The target is the gammaproteobacterial medium/long-chain acyl-CoA thioesterase YigI: MSDLLELGRWSLSQQPFSCLMETKFEKAEKGDVVLSLDVRDEFKQNYGAVHGGVISYMIDVGLAYAAASEIRDCVTSELKINYLRPAVGEKIVARAKSIHVGSRQVVCECQVFSRHAEEEILVAIGIGTVNRVTDNRQN

The starting design is a 66-residue minibinder: SAEFRRKFRAHLDTFIDIIEDKDPDETNAEKAARFQKMIDAVTADLGGQVSEKTMNAFRRIRNKYQ

Computed backbone of the complex, before any changes:
Amino acid sequence: MSDLLELGRWSLSQQPFSCLMETKFEKAEKGDVVLSLDVRDEFKQNYGAVHGGVISYMIDVGLAYAAASEIRDCVTSELKINYLRPAVGEKIVARAKSIHVGSRQVVCECQVFSRHAEEEILVAIGIGTVNRVTDNRQN
Amino acid sequence: SAEFRRKFRAHLDTFIDIIEDKDPDETNAEKAARFQKMIDAVTADLGGQVSEKTMNAFRRIRNKYQ
Repeated sequence: MSDLLELGRWSLSQQPFSCLMETKFEKAEKGDVVLSLDVRDEFKQNYGAVHGGVISYMIDVGLAYAAASEIRDCVTSELKINYLRPAVGEKIVARAKSIHVGSRQVVCECQVFSRHAEEEILVAIGIGTVNRVTDNRQN
Repeated sequence: SAEFRRKFRAHLDTFIDIIEDKDPDETNAEKAARFQKMIDAVTADLGGQVSEKTMNAFRRIRNKYQ
């Protein structure tokens, strides 16, 4: 396990909401991260599909970690999501990548897959802008 | 506290700097010593304000290089 992945797993463990979701860090490279969670009954809406709020959470955390791997301390400025298909598998996988690392902003994309056994189906995409935390330091 | 968060962030950035430094001439033992120096600095600067879970995470990464 790489040092960046181990640090990412530690970082997730410090976030109570990600602990509640039981989110797992699967891959961490600079500008390229993969996170997952196992679907629980609490995540489902009627007819067994995963709630869009869970999908949105996975995109948000994916974009944040893809950006943080480039610029460390950052905050999300904006996010657009397209929900493509119902998520009906047992696992949700978010694959996020940085597209552009600018002086003040990182633009990232995320693809969210629903996994059933060995099959993955794309269920959502997101694109977002993540800002460097600037220290406007005048103590 | 804001002071704690600022200090901890500075130490975390140092830890990440060590991870990302790909000096081909640095031995594993030298890299482990750099991690240990950072871990000691956290203890000196922040004492018991940093959880044992967090300190153990830093030690596990250091231990890969011993």

The site includes a target helix bearing Asp3, Glu6, Leu7, Trp10, Ser13 and Gln14, and a loop bearing Arg72 and Asp73. The binder meets it with helices 1 and 3. All structures and outcomes here are computed predictions, and none comes from experiment. Each round mutates the baseline, the best binder so far.

## Round 1: Glu20 and Lys53

What follows from changing Glu20 to Ala in helix 1 and Lys53 to Arg in helix 3?

Computed binding goes down sharply. Glu20 originally forms a salt bridge with target Arg72, while Lys53 grazes target Ser13 and Gln14. The variant cannot be placed reliably. Losing the bridge is a plausible cause, but neither mutation is tested alone.

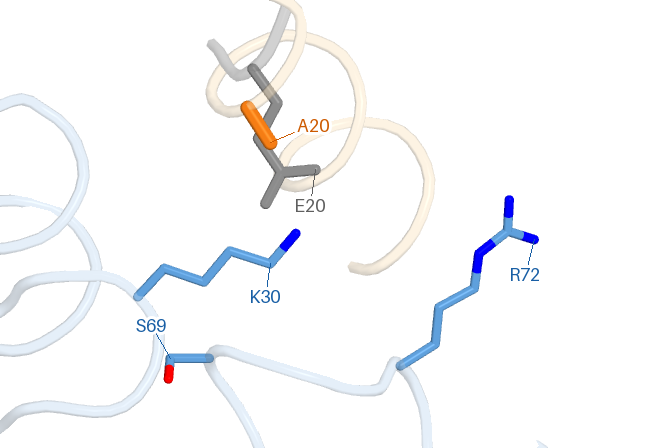
Glu20 to Ala, with the old side chain gray, the new one orange, and target Lys30, Ser69 and Arg72 blue. The close-ups each come from a single predicted structure, whose polar contacts are dashed; some don't hold up in repeat predictions, and the text doesn't count them.

## Round 2: Phe8

How does Phe8 to Asn, in helix 1, fare?

It ranks far worse. Phe8 rests against target Trp10, and a small polar amide probably cannot replace that aromatic contact. No dependable bound structure emerges.

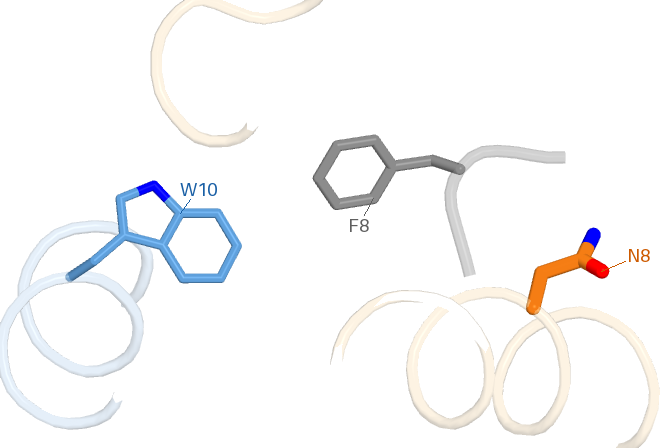
Phe8 to Asn, overlaid on the earlier pose beside target Trp10.

## Round 3: Tyr65

What does Tyr65 to Leu do in helix 3?

It is predicted to impair binding greatly. Tyr65 lies against target Asp3 and hydrogen-bonds to it. Leucine's side chain cannot make that bond, which may be why the binder's placement becomes uncertain.

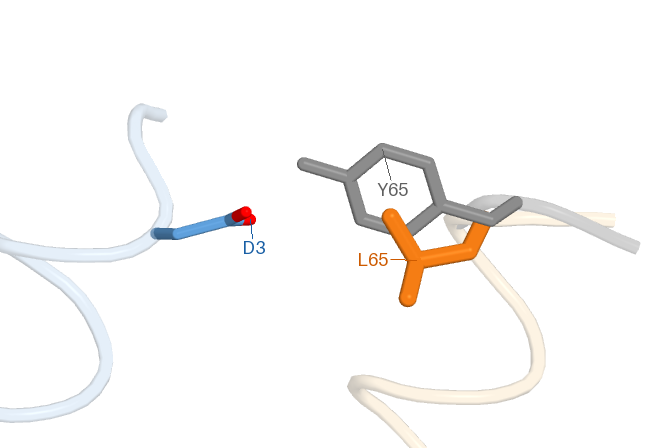
Tyr65 to Leu, overlaid on the earlier pose beside target Asp3.

## Round 4: Arg9 and Tyr65

What about Arg9 to Asn, in helix 1, with Tyr65 to Arg?

The pair is predicted to be strongly deleterious. In the baseline, Arg9 contacts target Asp73 and Tyr65 engages target Asp3. With no trustworthy model of the new complex, the blame cannot be divided.

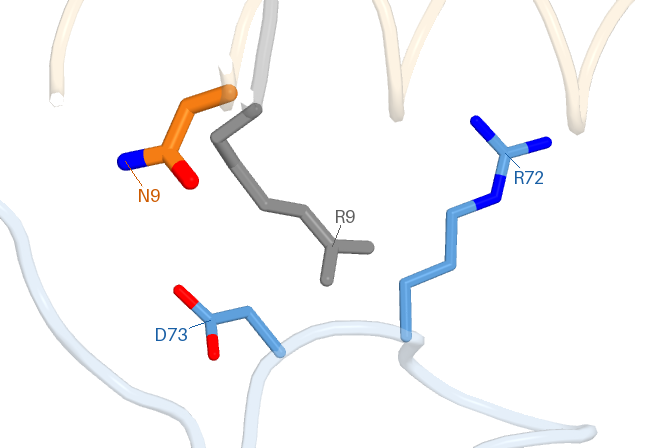
Arg9 to Asn, overlaid on the earlier pose beside target Arg72 and Asp73.

## Round 5: Lys53

How does reversing a charge, Lys53 to Glu, affect the design?

Computed binding goes up, and Glu53 joins the baseline. Both side chains only brush target Ser13 and Gln14, so the contacts do not explain the gain.

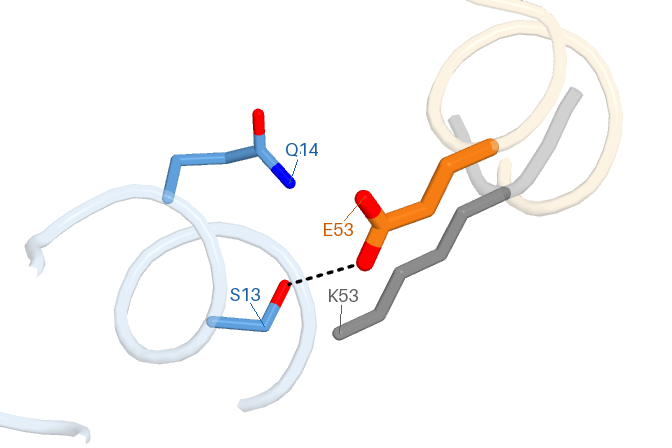
Lys53 to Glu, with target Ser13 and Gln14.

## Round 6: Ala57

What is the effect of Ala57 to Leu in helix 3?

The variant is predicted to bind far better and becomes the baseline. Alanine reaches only target Trp10, whereas leucine also meets Glu6, probably filling space along the target helix. Elsewhere, binder Glu53 gains a hydrogen bond to target Gln14, and binder Ile61 loses its contact with target Asp3.

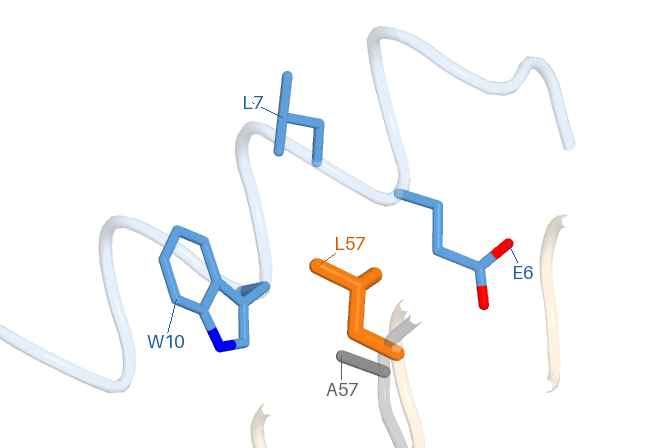
Ala57 to Leu, with target Glu6, Leu7 and Trp10.

## Round 7: Leu57

Where does Leu57 to Asp rank?

It ranks far worse, with no convincing docked arrangement. Aspartate would swap leucine's nonpolar contact with target Glu6 and Trp10 for a negative charge, which Glu6 probably repels.

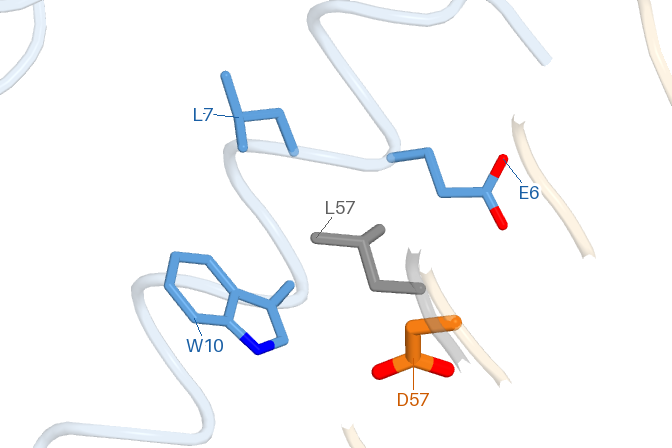
Leu57 to Asp, overlaid on the earlier pose beside target Glu6, Leu7 and Trp10.

## Round 8: Arg6 and Leu12

What happens with Arg6 to Gln and Leu12 to Met, both in helix 1?

Together they are predicted to impair binding. Position 6 makes no lasting target contact in either form. Met12 lies against target Trp10 as leucine does, and binder Leu57 gains contact with target Leu7, so the contacts leave the decline unexplained.

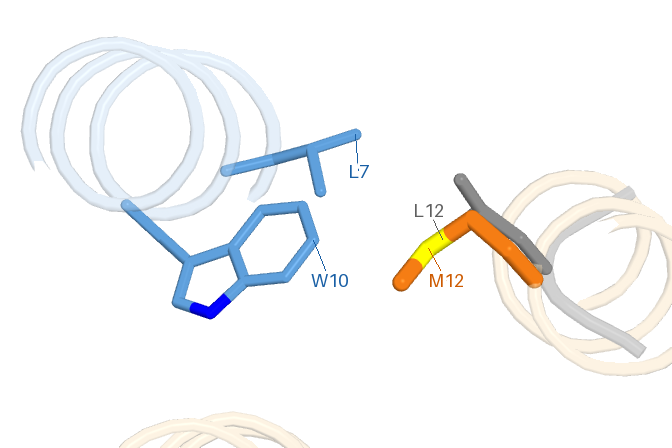
Leu12 to Met, with target Leu7 and Trp10.

## Round 9: Arg6 and Asp17

How do Arg6 to Lys and Asp17 to Trp, in helix 1, fare together?

Computed binding falls steeply. Arg6 has no regular target partner, but Asp17 forms a salt bridge with target Arg72 that bulky, neutral tryptophan cannot make. That is the likelier cause, though the mutations are not separated and the variant's placement is unreliable.

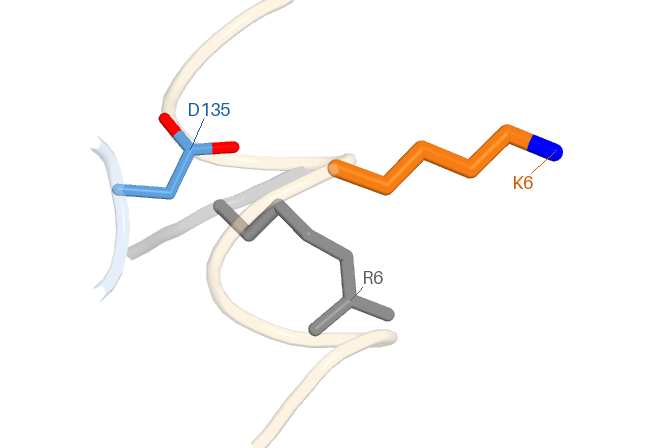
Arg6 to Lys, overlaid on the earlier pose with target Asp135.

## Round 10: Asp17

What does Asp17 to Glu, one carbon longer, do?

It is predicted to be highly deleterious. The salt bridge with target Arg72 fades to a glancing contact, and binder Asp13 loses both its salt bridge and its backbone hydrogen bond with that arginine. Geometry appears to matter here as well as charge.

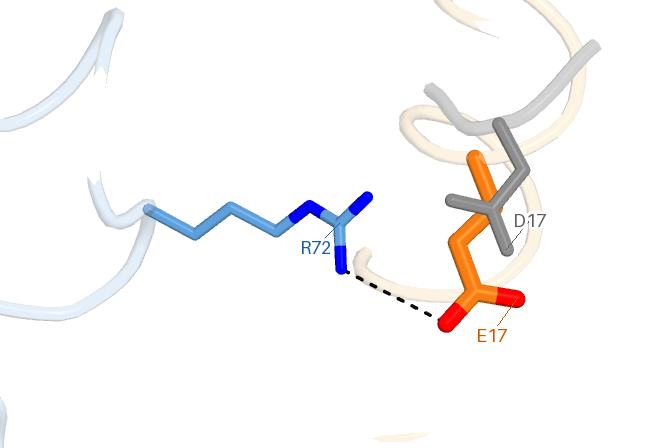
Asp17 to Glu, with target Arg72.

## Round 11: Leu57

How does the design respond to Leu57 to Lys?

It is predicted to bind far worse, and its position on the target is uncertain. Lysine could in principle pair with target Glu6, yet both charges now fare badly here, suggesting that leucine's nonpolar packing against Glu6 and Trp10 matters more.

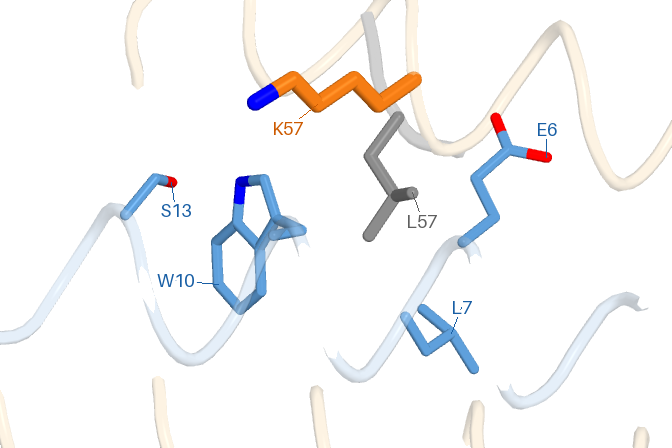
Leu57 to Lys, with target Glu6, Leu7, Trp10 and Ser13.

## Round 12: Gln49

What comes of Gln49 to Lys, in a binder loop?

The mutation is predicted to be neutral and is not kept. Neither residue holds a consistent contact with the target.

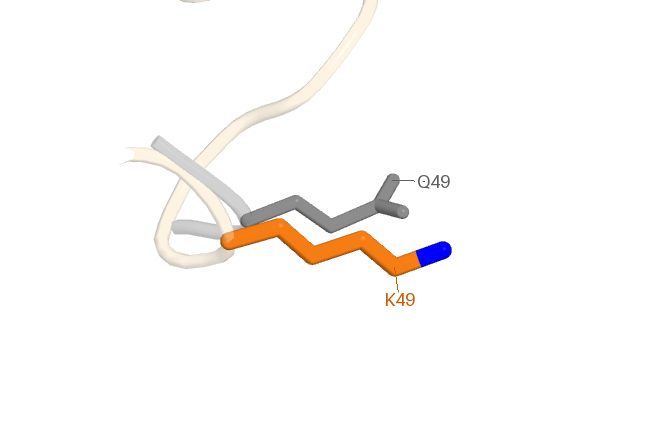
Gln49 to Lys, with no target residue near enough to draw.

## Round 13: Glu53

How does Glu53 to Leu compare with the baseline?

It ranks about the same, so Glu53 stays. Hydrogen bonds to target Ser13 and Gln14 give way to faint contact with them and Trp10, while binder Ile61 regains target Asp3. Those bonds may contribute little, or their loss may be offset.

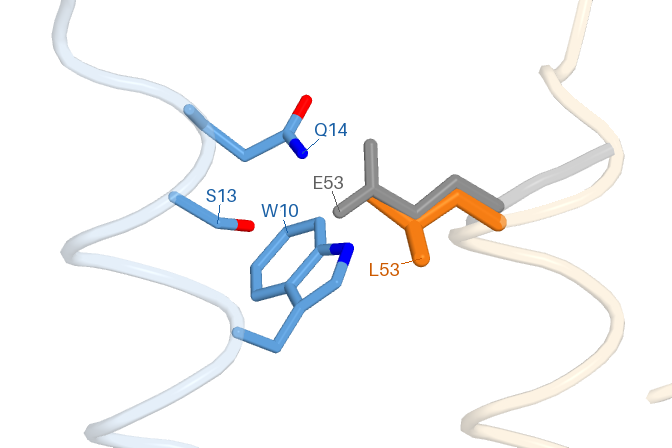
Glu53 to Leu, with target Trp10, Ser13 and Gln14.

## Round 14: Thr27 and Leu57

What follows from Thr27 to Ser, in a loop, with Leu57 to Phe?

The pair is predicted to improve binding, and both enter the baseline. Phe57 keeps target Glu6 and Trp10 and adds Leu7, although binder Glu53 loses its hydrogen bonds to target Ser13 and Gln14. Position 27 has no stable target contact before or after, so the ring is the likelier contributor, but its effect is not isolated.

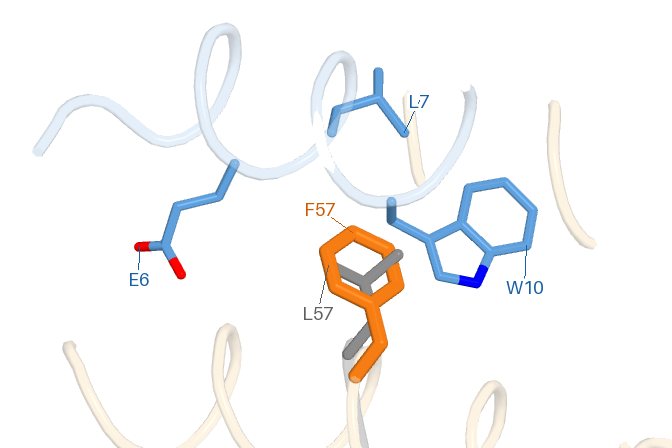
Leu57 to Phe, with target Glu6, Leu7 and Trp10.

## Round 15: Arg9 and Leu12

What do Arg9 to Leu and Leu12 to Phe do together?

Computed binding goes down heavily. Leu9 only skims target Asp73, where arginine makes a salt bridge, though binder Arg5 picks one up. Phe12 reaches target Leu7 as well as Trp10, but binder Thr54 loses its hydrogen bond to Trp10. Either the lost charge or crowding around the tryptophan could be responsible.

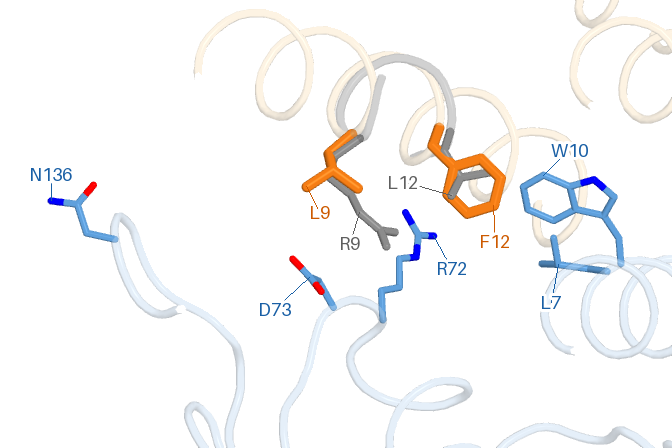
Leu12 to Phe and Arg9 to Leu, with target Leu7, Trp10, Arg72, Asp73 and Asn136.

## Round 16: Tyr65

What is the effect of Tyr65 to Phe?

The variant ranks far worse. Without the hydroxyl, the hydrogen bond to target Asp3 disappears and the ring hardly reaches that residue. Together with round 3, this suggests that nonpolar bulk alone is insufficient here.

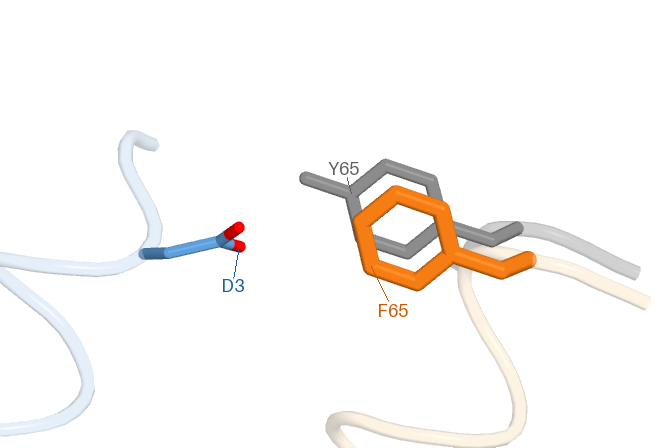
Tyr65 to Phe, with target Asp3.

## Round 17: Phe57

How does Phe57 to Glu fare?

It is predicted to impair binding severely, leaving no credible bound model. The ring's contacts with target Glu6, Leu7 and Trp10 would be traded for a charge that probably suits this patch as poorly as aspartate does.

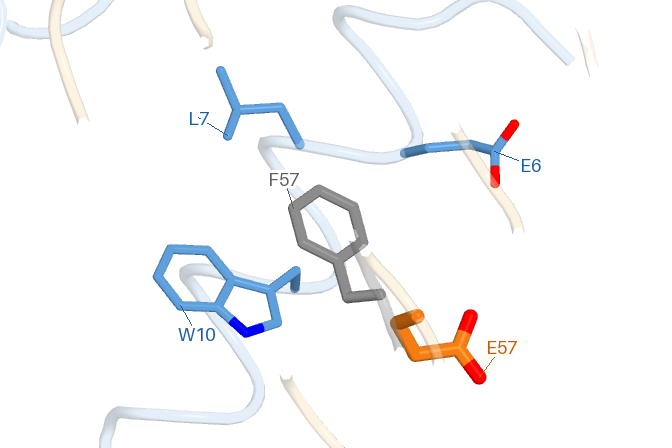
Phe57 to Glu, overlaid on the earlier pose beside target Glu6, Leu7 and Trp10.

## The resulting design

The best design comes from round 14, carries Thr27 to Ser, Lys53 to Glu and Ala57 to Phe, and ranks far better than the start: SAEFRRKFRAHLDTFIDIIEDKDPDESNAEKAARFQKMIDAVTADLGGQVSEETMNFFRRIRNKYQ

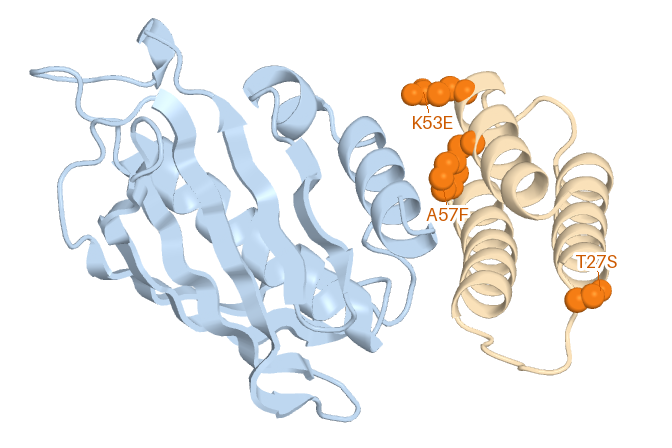
The final complex, with the target pale blue, the binder pale orange and side chains that differ from the start as orange spheres.

Along the target helix, the predictions favor a large nonpolar side chain at binder position 57, leucine or phenylalanine, and disfavor either charge there. Target Trp10 is also flanked by binder Phe8, Leu12 and the hydrogen-bonding Thr54, and a small polar replacement for Phe8 fares badly. At the edge, position 53 does better with glutamate than lysine, and about as well with leucine.

At the target loop, the favored designs surround Arg72 with acidic binder residues Asp13, Asp17 and Glu20, and offer Arg9 to target Asp73. Near the target's N-terminus, they meet Asp3 and Glu6 with basic binder residues Arg60 and Lys64 and the hydroxyl of Tyr65. The predictions argue against disturbing these polar contacts, even through mutations as conservative as Asp17 to Glu or Tyr65 to Phe.